# Minibinder variants against Cell division control protein 31

The target is Cell division control protein 31 from Schizosaccharomyces pombe.

Target sequence: MFANARAKRRSRASSPTPARLGGYAPLRVEITEEQRQDINEAFKLFDSDKDNAIDYHELRAAMRALGFNAEKSEVLKILRDFDKTGKGYLQMEDFVRVMTEKIVERDPLEEIKRAFELFDDDETGKISLRNLRRVAKELNENIDDQELEAMIEEFDLDQDGEINEQEFIAIMMDEA

Starting minibinder: RRPEGETEEEAEEERRARAELAPKIVPYHRRLFPRWRGSGRGMWRVLDLVVSYLDSFRKLMNQ

Computed backbone of the complex, before any changes:
């Protein structure tokens, strides 16, 4: 989600201006087709009744699946703002609009730096094989150390066996 | 130890929500897997999404 969302190709999907929106002109809202597909797929997965509407719990889950850490008050505000029926549901069209706005509002560099800190849970200042192994366990996939080592080696410019913050930024900004 | 503002009821609700939601969220992240294994950055991108997901539950437990 993040990497493709963050301005791959004309950032864009023709959002050449940064995701920073505070104090600027109105949102220039263009997300990539891949980002739109990700949003659509998340909504459909969490729409348990297949009625093209999700409730508070499903909305919170869908947002978290897309990498957005929304507190309860924010989720409720979204429902209040977009639920025209008053029944506590959000339609897909409105979900796409909300998530599109959130993608273009975030600062991609700040999100990348936060992610780096989350990988680096032992606070060494670098992402190690151990850090990757910890995160990869959550996928419950059979990802072995050789594949994780290859992830590091491809982008480890100083060849110390780990990824520093500048290397991670280059990976996630799609610049290496 | 429960962070400030978290009651025993809230902590139990979050545990139930996590147990309910993880079986749906993890498969969503895994569906991205075939798309990104073939790219030099794909594995990094999916793991970035996973770590953001982990952080979302940690924040609730720590707030």
């Amino acid at each position: 989600m993040f990497a493709n969302a963050r301005a791959k190709r004309r950032s864009r999907a023709s959002s050449p201006t940064p995701a920073r929106l505070g104090g600027y002109a109105p949102l220039r809202v263009e997300i990539t087709e891949e980002q739109r597909q990700d949003i659509n797929e998340a909504f459909k997965l969490f729409d348990s009744d297949k009625d093209n509407a999700i409730d508070y719990h499903e909305l919170r889950a869908a947002m978290r699946a897309l990498g957005f850490n929304a507190e309860k008050s924010e989720v409720l505000k979204i429902l209040r703002d977009f639920d025209k029926t008053g029944k506590g549901y959000l339609q897909m069209e409105d979900f796409v609009r909300v998530m599109t706005e959130k993608i273009v509002e975030r600062d991609p560099l700040e999100e990348i730096k936060r992610a780096f800190e989350l990988f680096d849970d032992d606070e060494t200042g670098k992402i190690s094989l151990r850090n990757l192994r910890r995160v990869a366990k959550e996928l419950n996939e059979n990802i072995d150390d050789q594949e994780l080592e290859a992830m590091i080696e491809e982008f480890d410019l100083d060849q110390d066996g780990e990824i520093n913050e500048q290397e991670f930024i280059a990976i996630m900004m799609d610049e290496a | 130890r429960r962070p400030e503002g978290e009651t025993e009821e809230e902590a139990e609700e979050e545990r139930r929500a996590r147990a309910e939601l993880a079986p749906k969220i993890v498969p969503y992240h895994r569906r991205l897997f075939p798309r990104w294994r073939g790219s030099g950055r794909g594995m990094w991108r999916v793991l970035d999404l996973v770590v953001s997901y982990l952080d979302s539950f940690r924040k609730l437990m720590n707030q």

Every structure and effect reported here rests on a computed model of the interface, not on measurement.

## 1. Tyr28 to Thr

Tyr28, in the binder's first helix, hydrogen-bonds to the target's Asp38 backbone and lies against Glu41, Ala42, Leu45, Ala65 and Leu66. For the Thr variant, the predicted strength of binding shrinks, and the starting design remains the incumbent. The model cannot place Thr28 reliably; it is probably too small to cover this largely nonpolar patch.

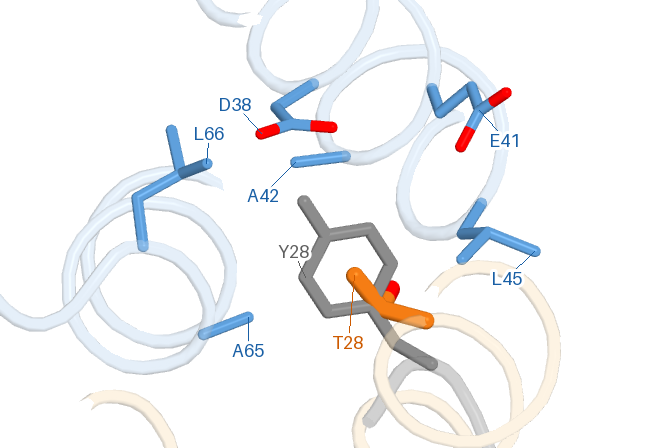
Tyr28 to Thr, with the old side chain gray, the new one orange, and target Asp38, Glu41, Ala42, Leu45, Ala65 and Leu66 blue. Here and below, any dashes link polar atoms that lie close in one sampled model; some don't hold up in repeat predictions, and the text doesn't count them.

## 2. Ser56 to Gln

Ser56, in the binder's second helix, rests against target Arg64 and Asn69. Carrying Gln here, the binder probably binds no differently from the incumbent, which stays. Gln56 keeps Arg64 and trades Asn69 for a hydrogen bond to the target's Phe68 backbone, apparently an even exchange.

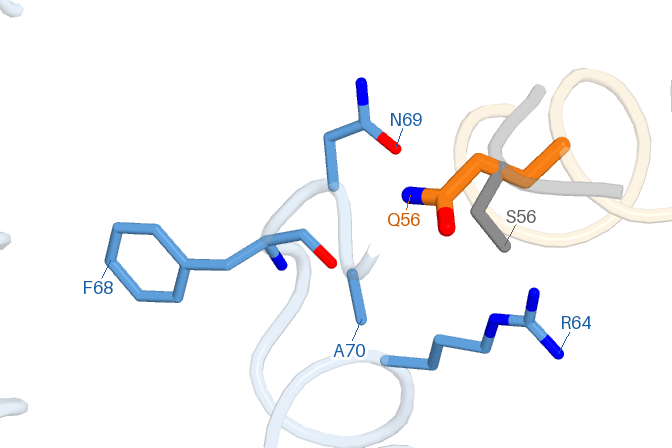
Ser56 to Gln beside target Arg64, Phe68 and Asn69.

## 3. Pro27 to Glu

Pro27 sits in the first helix without a stable target contact. The swap renders the binder more potent in the prediction, and this variant becomes the incumbent. Glu27 touches target Leu45, while binder Glu14 gains a hydrogen bond to target Tyr56. Since proline interrupts helical hydrogen bonding, removing it may matter as much as adding glutamate.

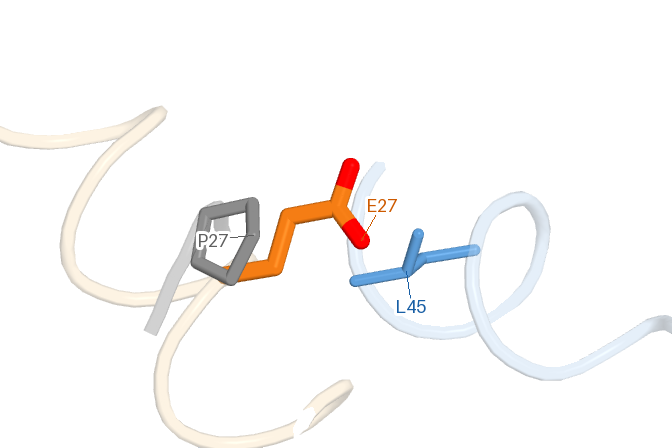
Pro27 to Glu next to target Leu45.

## 4. Asp48 to Met

Asp48, in the second helix, contacts target Met172. For the Met variant, the computed strength of binding grows, and the swap is kept. Met48 also reaches target Glu111, Ile112 and Ala115. The benefit may come less from these contacts than from removing aspartate, which suits helices poorly and holds its charge close to the backbone.

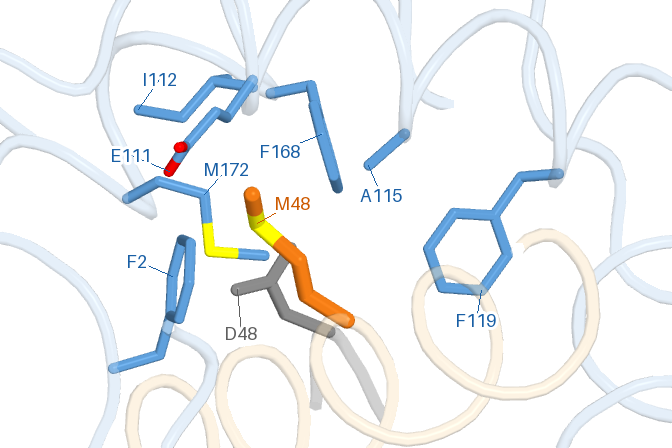
Asp48 to Met among target Glu111, Ile112, Ala115 and Met172.

## 5. His29 to Val

His29, in the first helix, hydrogen-bonds to the backbone of target Ala65. With Val in its place, the design is expected to be a much weaker binder than the incumbent and is dropped. Val29 only grazes target Leu139. Its side chain cannot form a hydrogen bond, so the helix likely loses an important anchor.

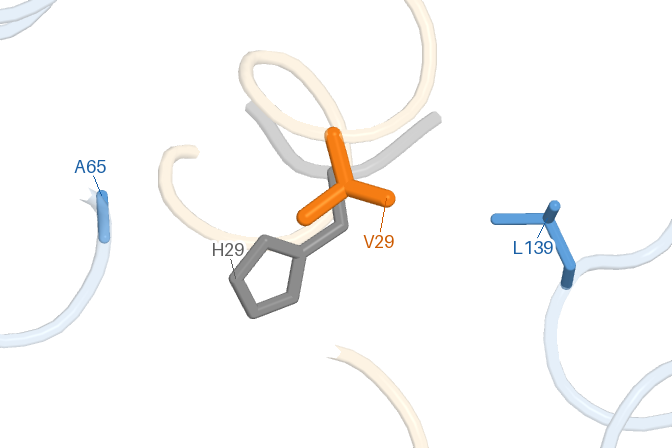
His29 to Val with target Ala65 and Leu139.

## 6. Leu49 to Val

Leu49, in the second helix, lightly brushes target Ala65, Leu66 and Gly67. The swap is predicted to render the binder far less potent, so the incumbent stands. Val49 has no lasting target contact, and binder Arg30 loses its hold on target Glu138 and Leu139. The smaller side chain may leave a gap, though leucine's light contacts hardly explain so large an effect.

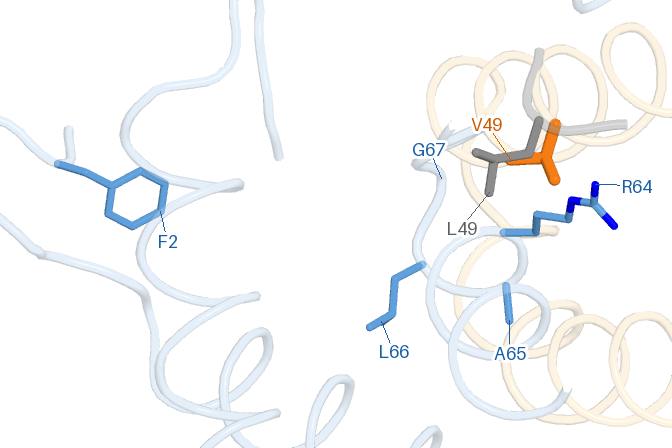
Leu49 to Val near target Ala65, Leu66 and Gly67.

## 7. Ile25 to Val

Ile25, in the first helix, sits against target Phe46, Ala61, Arg64 and Ala65. For the Val variant, the modelled strength of binding persists, and the incumbent stays. Val25 keeps all of these partners except Arg64, suggesting that a smaller branched side chain covers the nonpolar surface adequately.

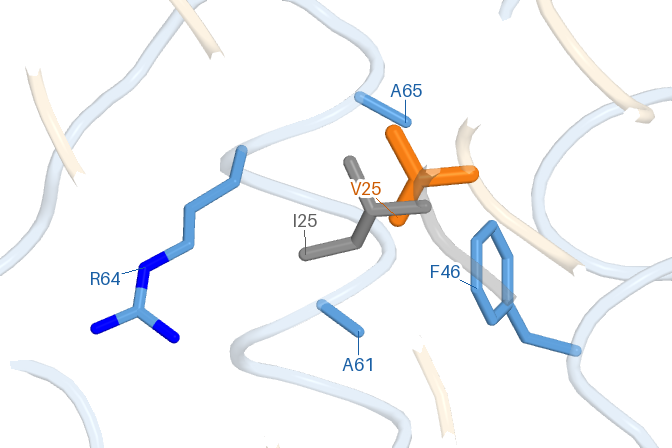
Ile25 to Val against target Phe46, Ala61, Arg64 and Ala65.

## 8. Glu14 to Trp

Glu14, in the first helix, touches and hydrogen-bonds to target Tyr56 and forms a salt bridge with target Arg60. Carrying Trp, the design is predicted to bind more weakly than the incumbent and is set aside. Trp14 leans on target His57 and Arg60, but this packing probably cannot replace the lost polar interactions.

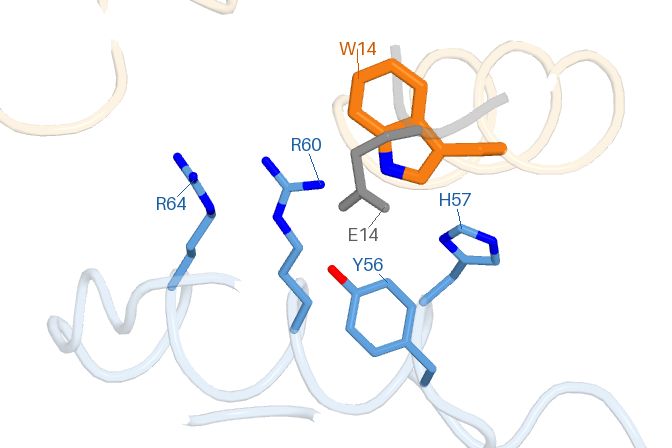
Glu14 to Trp beside target Tyr56, His57 and Arg60.

## 9. Pro34 to Arg and Trp36 to Arg

Near the end of the first helix, Pro34 skims target Glu141 and Trp36 lies against target Glu34. Together the swaps render the binder more potent in the model, and both enter the incumbent. Binder Arg34 forms a salt bridge with target Glu141, and binder Arg36 pairs with target Glu34 and Asp38. Positive charge plausibly suits these acidic surroundings, and losing a proline may help the helix, but neither swap can be credited alone.

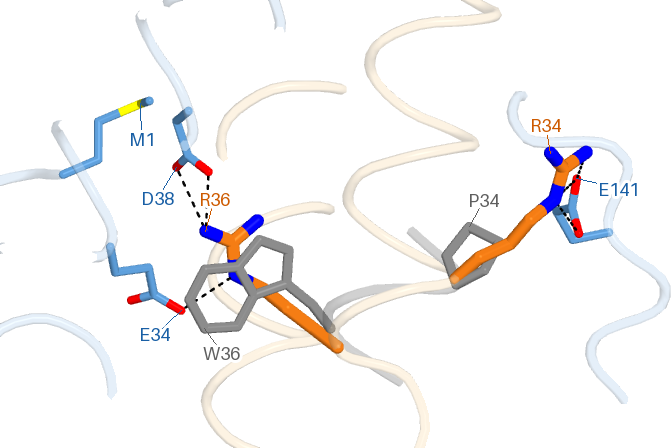
Pro34 to Arg and Trp36 to Arg with target Glu34, Asp38 and Glu141.

## 10. Leu49 to Ile

In the incumbent, Leu49 rests on target Leu66. For the Ile variant, predicted binding strength holds steady, and Leu is retained. Ile49 reaches the same target residue. Isoleucine branches like valine but is as large as leucine, so size seems a better explanation than branching for the valine result.

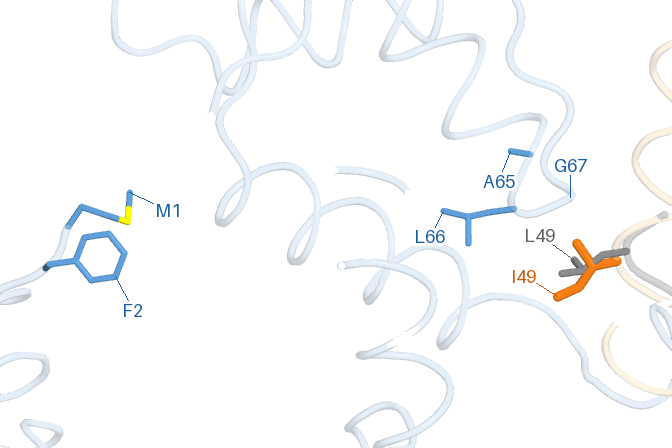
Leu49 to Ile near target Ala65, Leu66 and Gly67.

## 11. Met48 to Ala and Lys59 to Arg

In the second helix, Met48 contacts target Glu111, Ile112, Ala115 and Met172, while Lys59 has no regular partner. Carrying both swaps, the binder is expected to match the incumbent, and neither is adopted. Ala48 retains only Met172, and Arg59 sits near the like-charged target Arg114. Methionine's extra packing looks dispensable, although the paired swaps could mask each other.

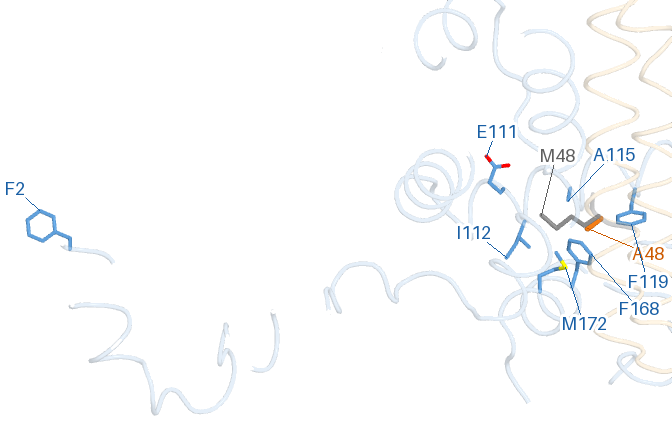
Met48 to Ala among target Glu111, Ile112, Ala115 and Met172.

## 12. Met48 to Trp

This trial changes only Met48, which spans target Glu111, Ile112, Ala115 and Met172. Trp renders the binder neither more nor less potent in the prediction, so Met stays. The ring meets the same target residues, suggesting that the site has room for bulk without rewarding it.

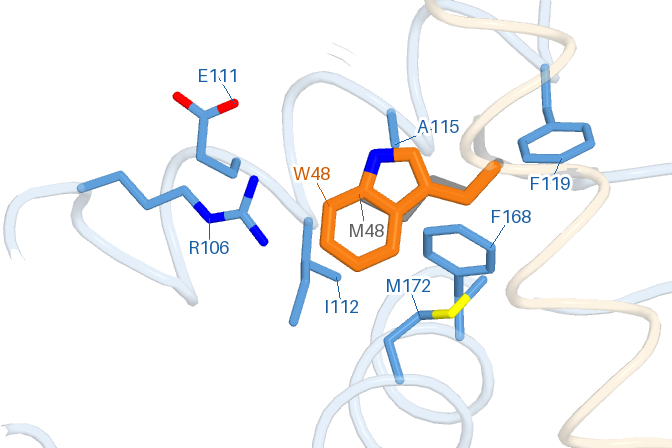
Met48 to Trp with target Glu111, Ile112, Ala115 and Met172.

## 13. Gly40 to Asn

Gly40, early in the second helix, makes only glancing contact with target Met151, Glu154 and Phe155. For the Asn variant, computed binding strength is about the same, and the incumbent stands. Asn40 touches Met151 and hydrogen-bonds to target Glu154 and the Ala150 backbone. These bonds may simply replace ones otherwise made with water.

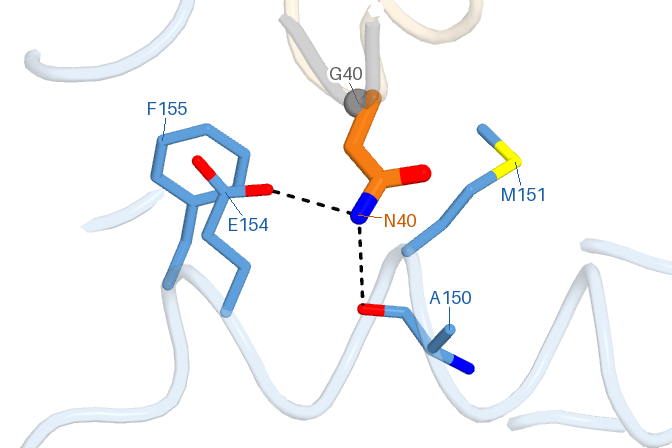
Gly40 to Asn beside target Ala150, Met151, Glu154 and Phe155.

## 14. Lys24 to Asn and Tyr28 to Phe

In the first helix, Lys24 touches target Phe46 and hydrogen-bonds to Ser48 and the Leu45 backbone. Binder Tyr28 covers the patch around target Ala42 and bonds to the Asp38 backbone. With both swaps, the design is predicted to bind much like the incumbent, which stays. Asn24 loses the Ser48 bond, and Phe28 keeps the ring's packing without its hydrogen bond. Taken with the threonine result, this suggests that the ring matters more than the hydroxyl.

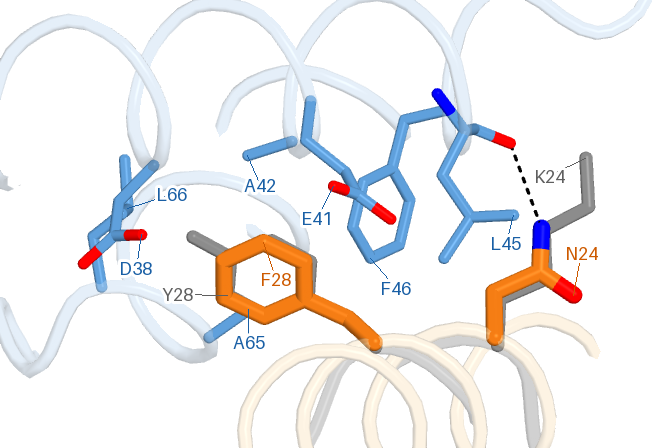
Lys24 to Asn and Tyr28 to Phe against target Asp38, Ala42, Leu45, Phe46 and Leu66.

## 15. Ser56 to Gln

This swap recurs on the present incumbent, where Ser56 contacts only target Asn69. It leaves the binder's modelled potency about where it was and is not kept. Gln56 just brushes target Arg64, Phe68 and Asn69, so the longer side chain seems to find no firm partner.

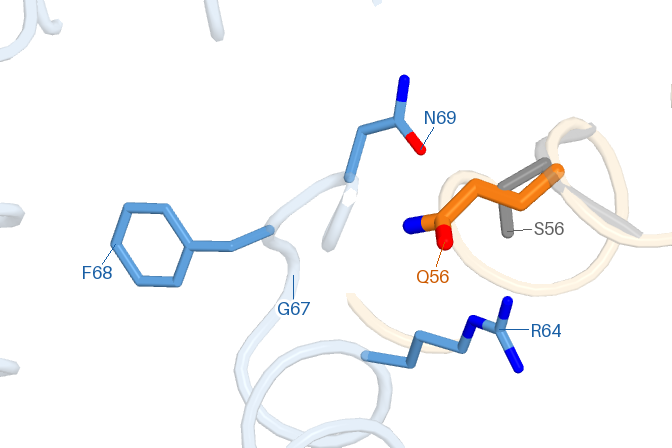
Ser56 to Gln near target Arg64, Phe68 and Asn69.

## 16. Arg18 to Met

Arg18, in the first helix, lies close to another positive charge, target Arg64. For the Met variant, the predicted strength of binding grows, making it the incumbent. Met18 settles against target Arg60, Ala61 and Arg64. Binder Glu14 also gains a salt bridge with target Lys72, and binder Ser56 a hydrogen bond to Arg64. A neutral side chain likely relieves repulsion while fitting against the arginines' nonpolar stems.

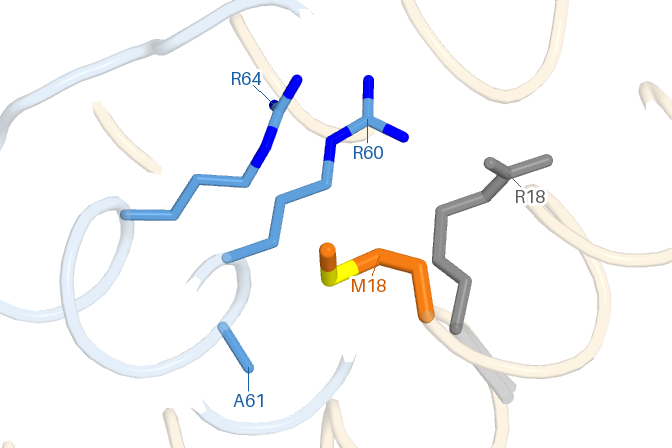
Arg18 to Met beside target Arg60, Ala61 and Arg64.

## 17. Met48 to Glu

Met48 now touches target Glu111, Ile112, Ala115, Phe168 and Met172. Carrying Glu, the binder is expected to be on a par with the incumbent, so Met remains. Glu48 keeps only Ala115 and Met172. Since negative charge is tolerated here, aspartate's drawback is more plausibly its short reach or poor fit in a helix.

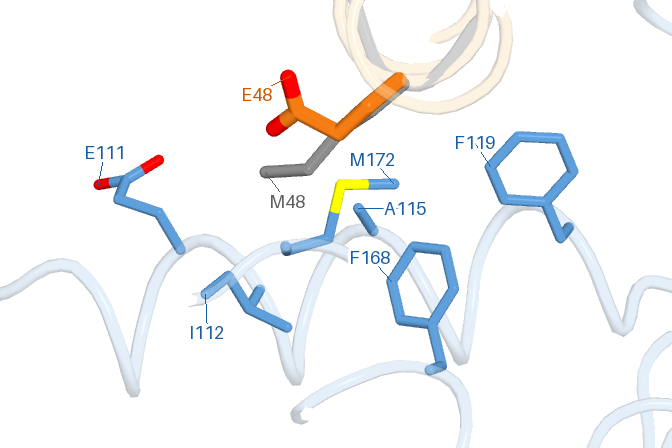
Met48 to Glu among target Glu111, Ile112, Ala115, Phe168 and Met172.

## 18. Leu47 to Phe

Leu47, in the second helix, sits among target Phe119, Leu132, Val135, Ala136 and Leu139. The swap renders the binder neither more nor less potent in the model, and the incumbent stays. Phe47 additionally reaches target Ile143, Leu148 and Met151. Leucine may already fill this hydrophobic pocket well enough that further contact adds little.

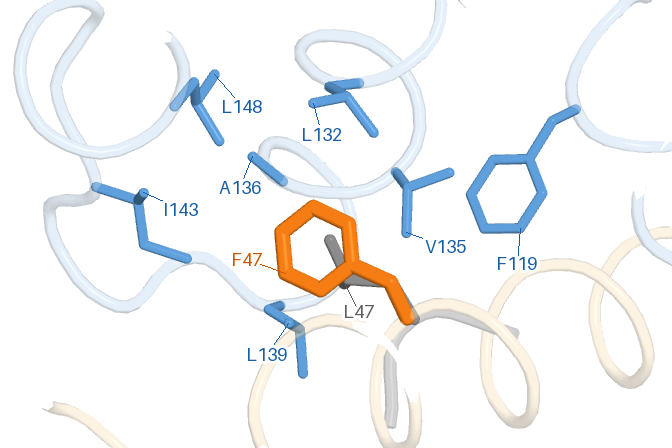
Leu47 to Phe among target Phe119, Leu132, Val135, Leu139, Ile143 and Leu148.

## The best-ranked design

The best design is the variant from trial 16, predicted to bind far better than the start and modelled with a confident interface. It carries Arg18 to Met, Pro27 to Glu, Pro34 to Arg, Trp36 to Arg and Asp48 to Met.

Final sequence: RRPEGETEEEAEEERRAMAELAPKIVEYHRRLFRRRRGSGRGMWRVLMLVVSYLDSFRKLMNQ

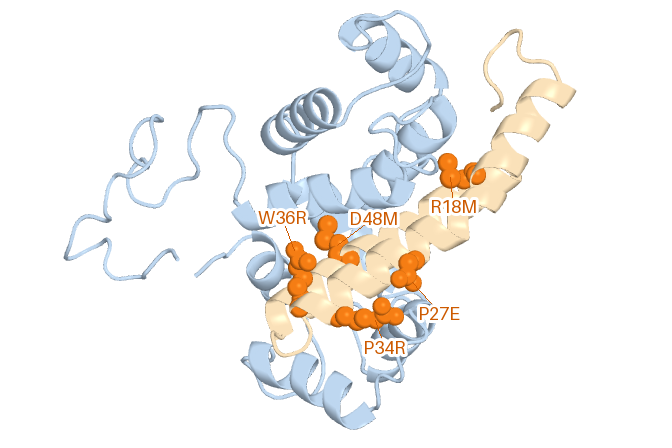
The final complex, with the target pale blue, the binder pale orange, and side chains that differ from the start as orange spheres.

## What the target wants from a binder

On the binder's first helix, the predictions favor an aromatic ring at 28, a hydrogen-bonding histidine at 29, and Ile or Val at 25. Charge does best when it complements the local surface: Glu14 and neutral Met18 face target Arg60 and its basic neighbors, while Arg34 and Arg36, tested only together, meet target Glu141, Glu34 and Asp38.

On the second helix, the predictions favor Leu or Ile at 49 and accept Leu or Phe at 47. Binder Trp44 and Val51 also occupy the hydrophobic surface around target Phe119, though no trial tests them. Position 48 accepts varied side chains, and the alternatives tried at 40 and 56 bring no gain.

The predictions argue against Val at 29 or 49 most strongly, and also against Thr at 28, Trp at 14, Arg at 18, Pro at 27 and Asp at 48.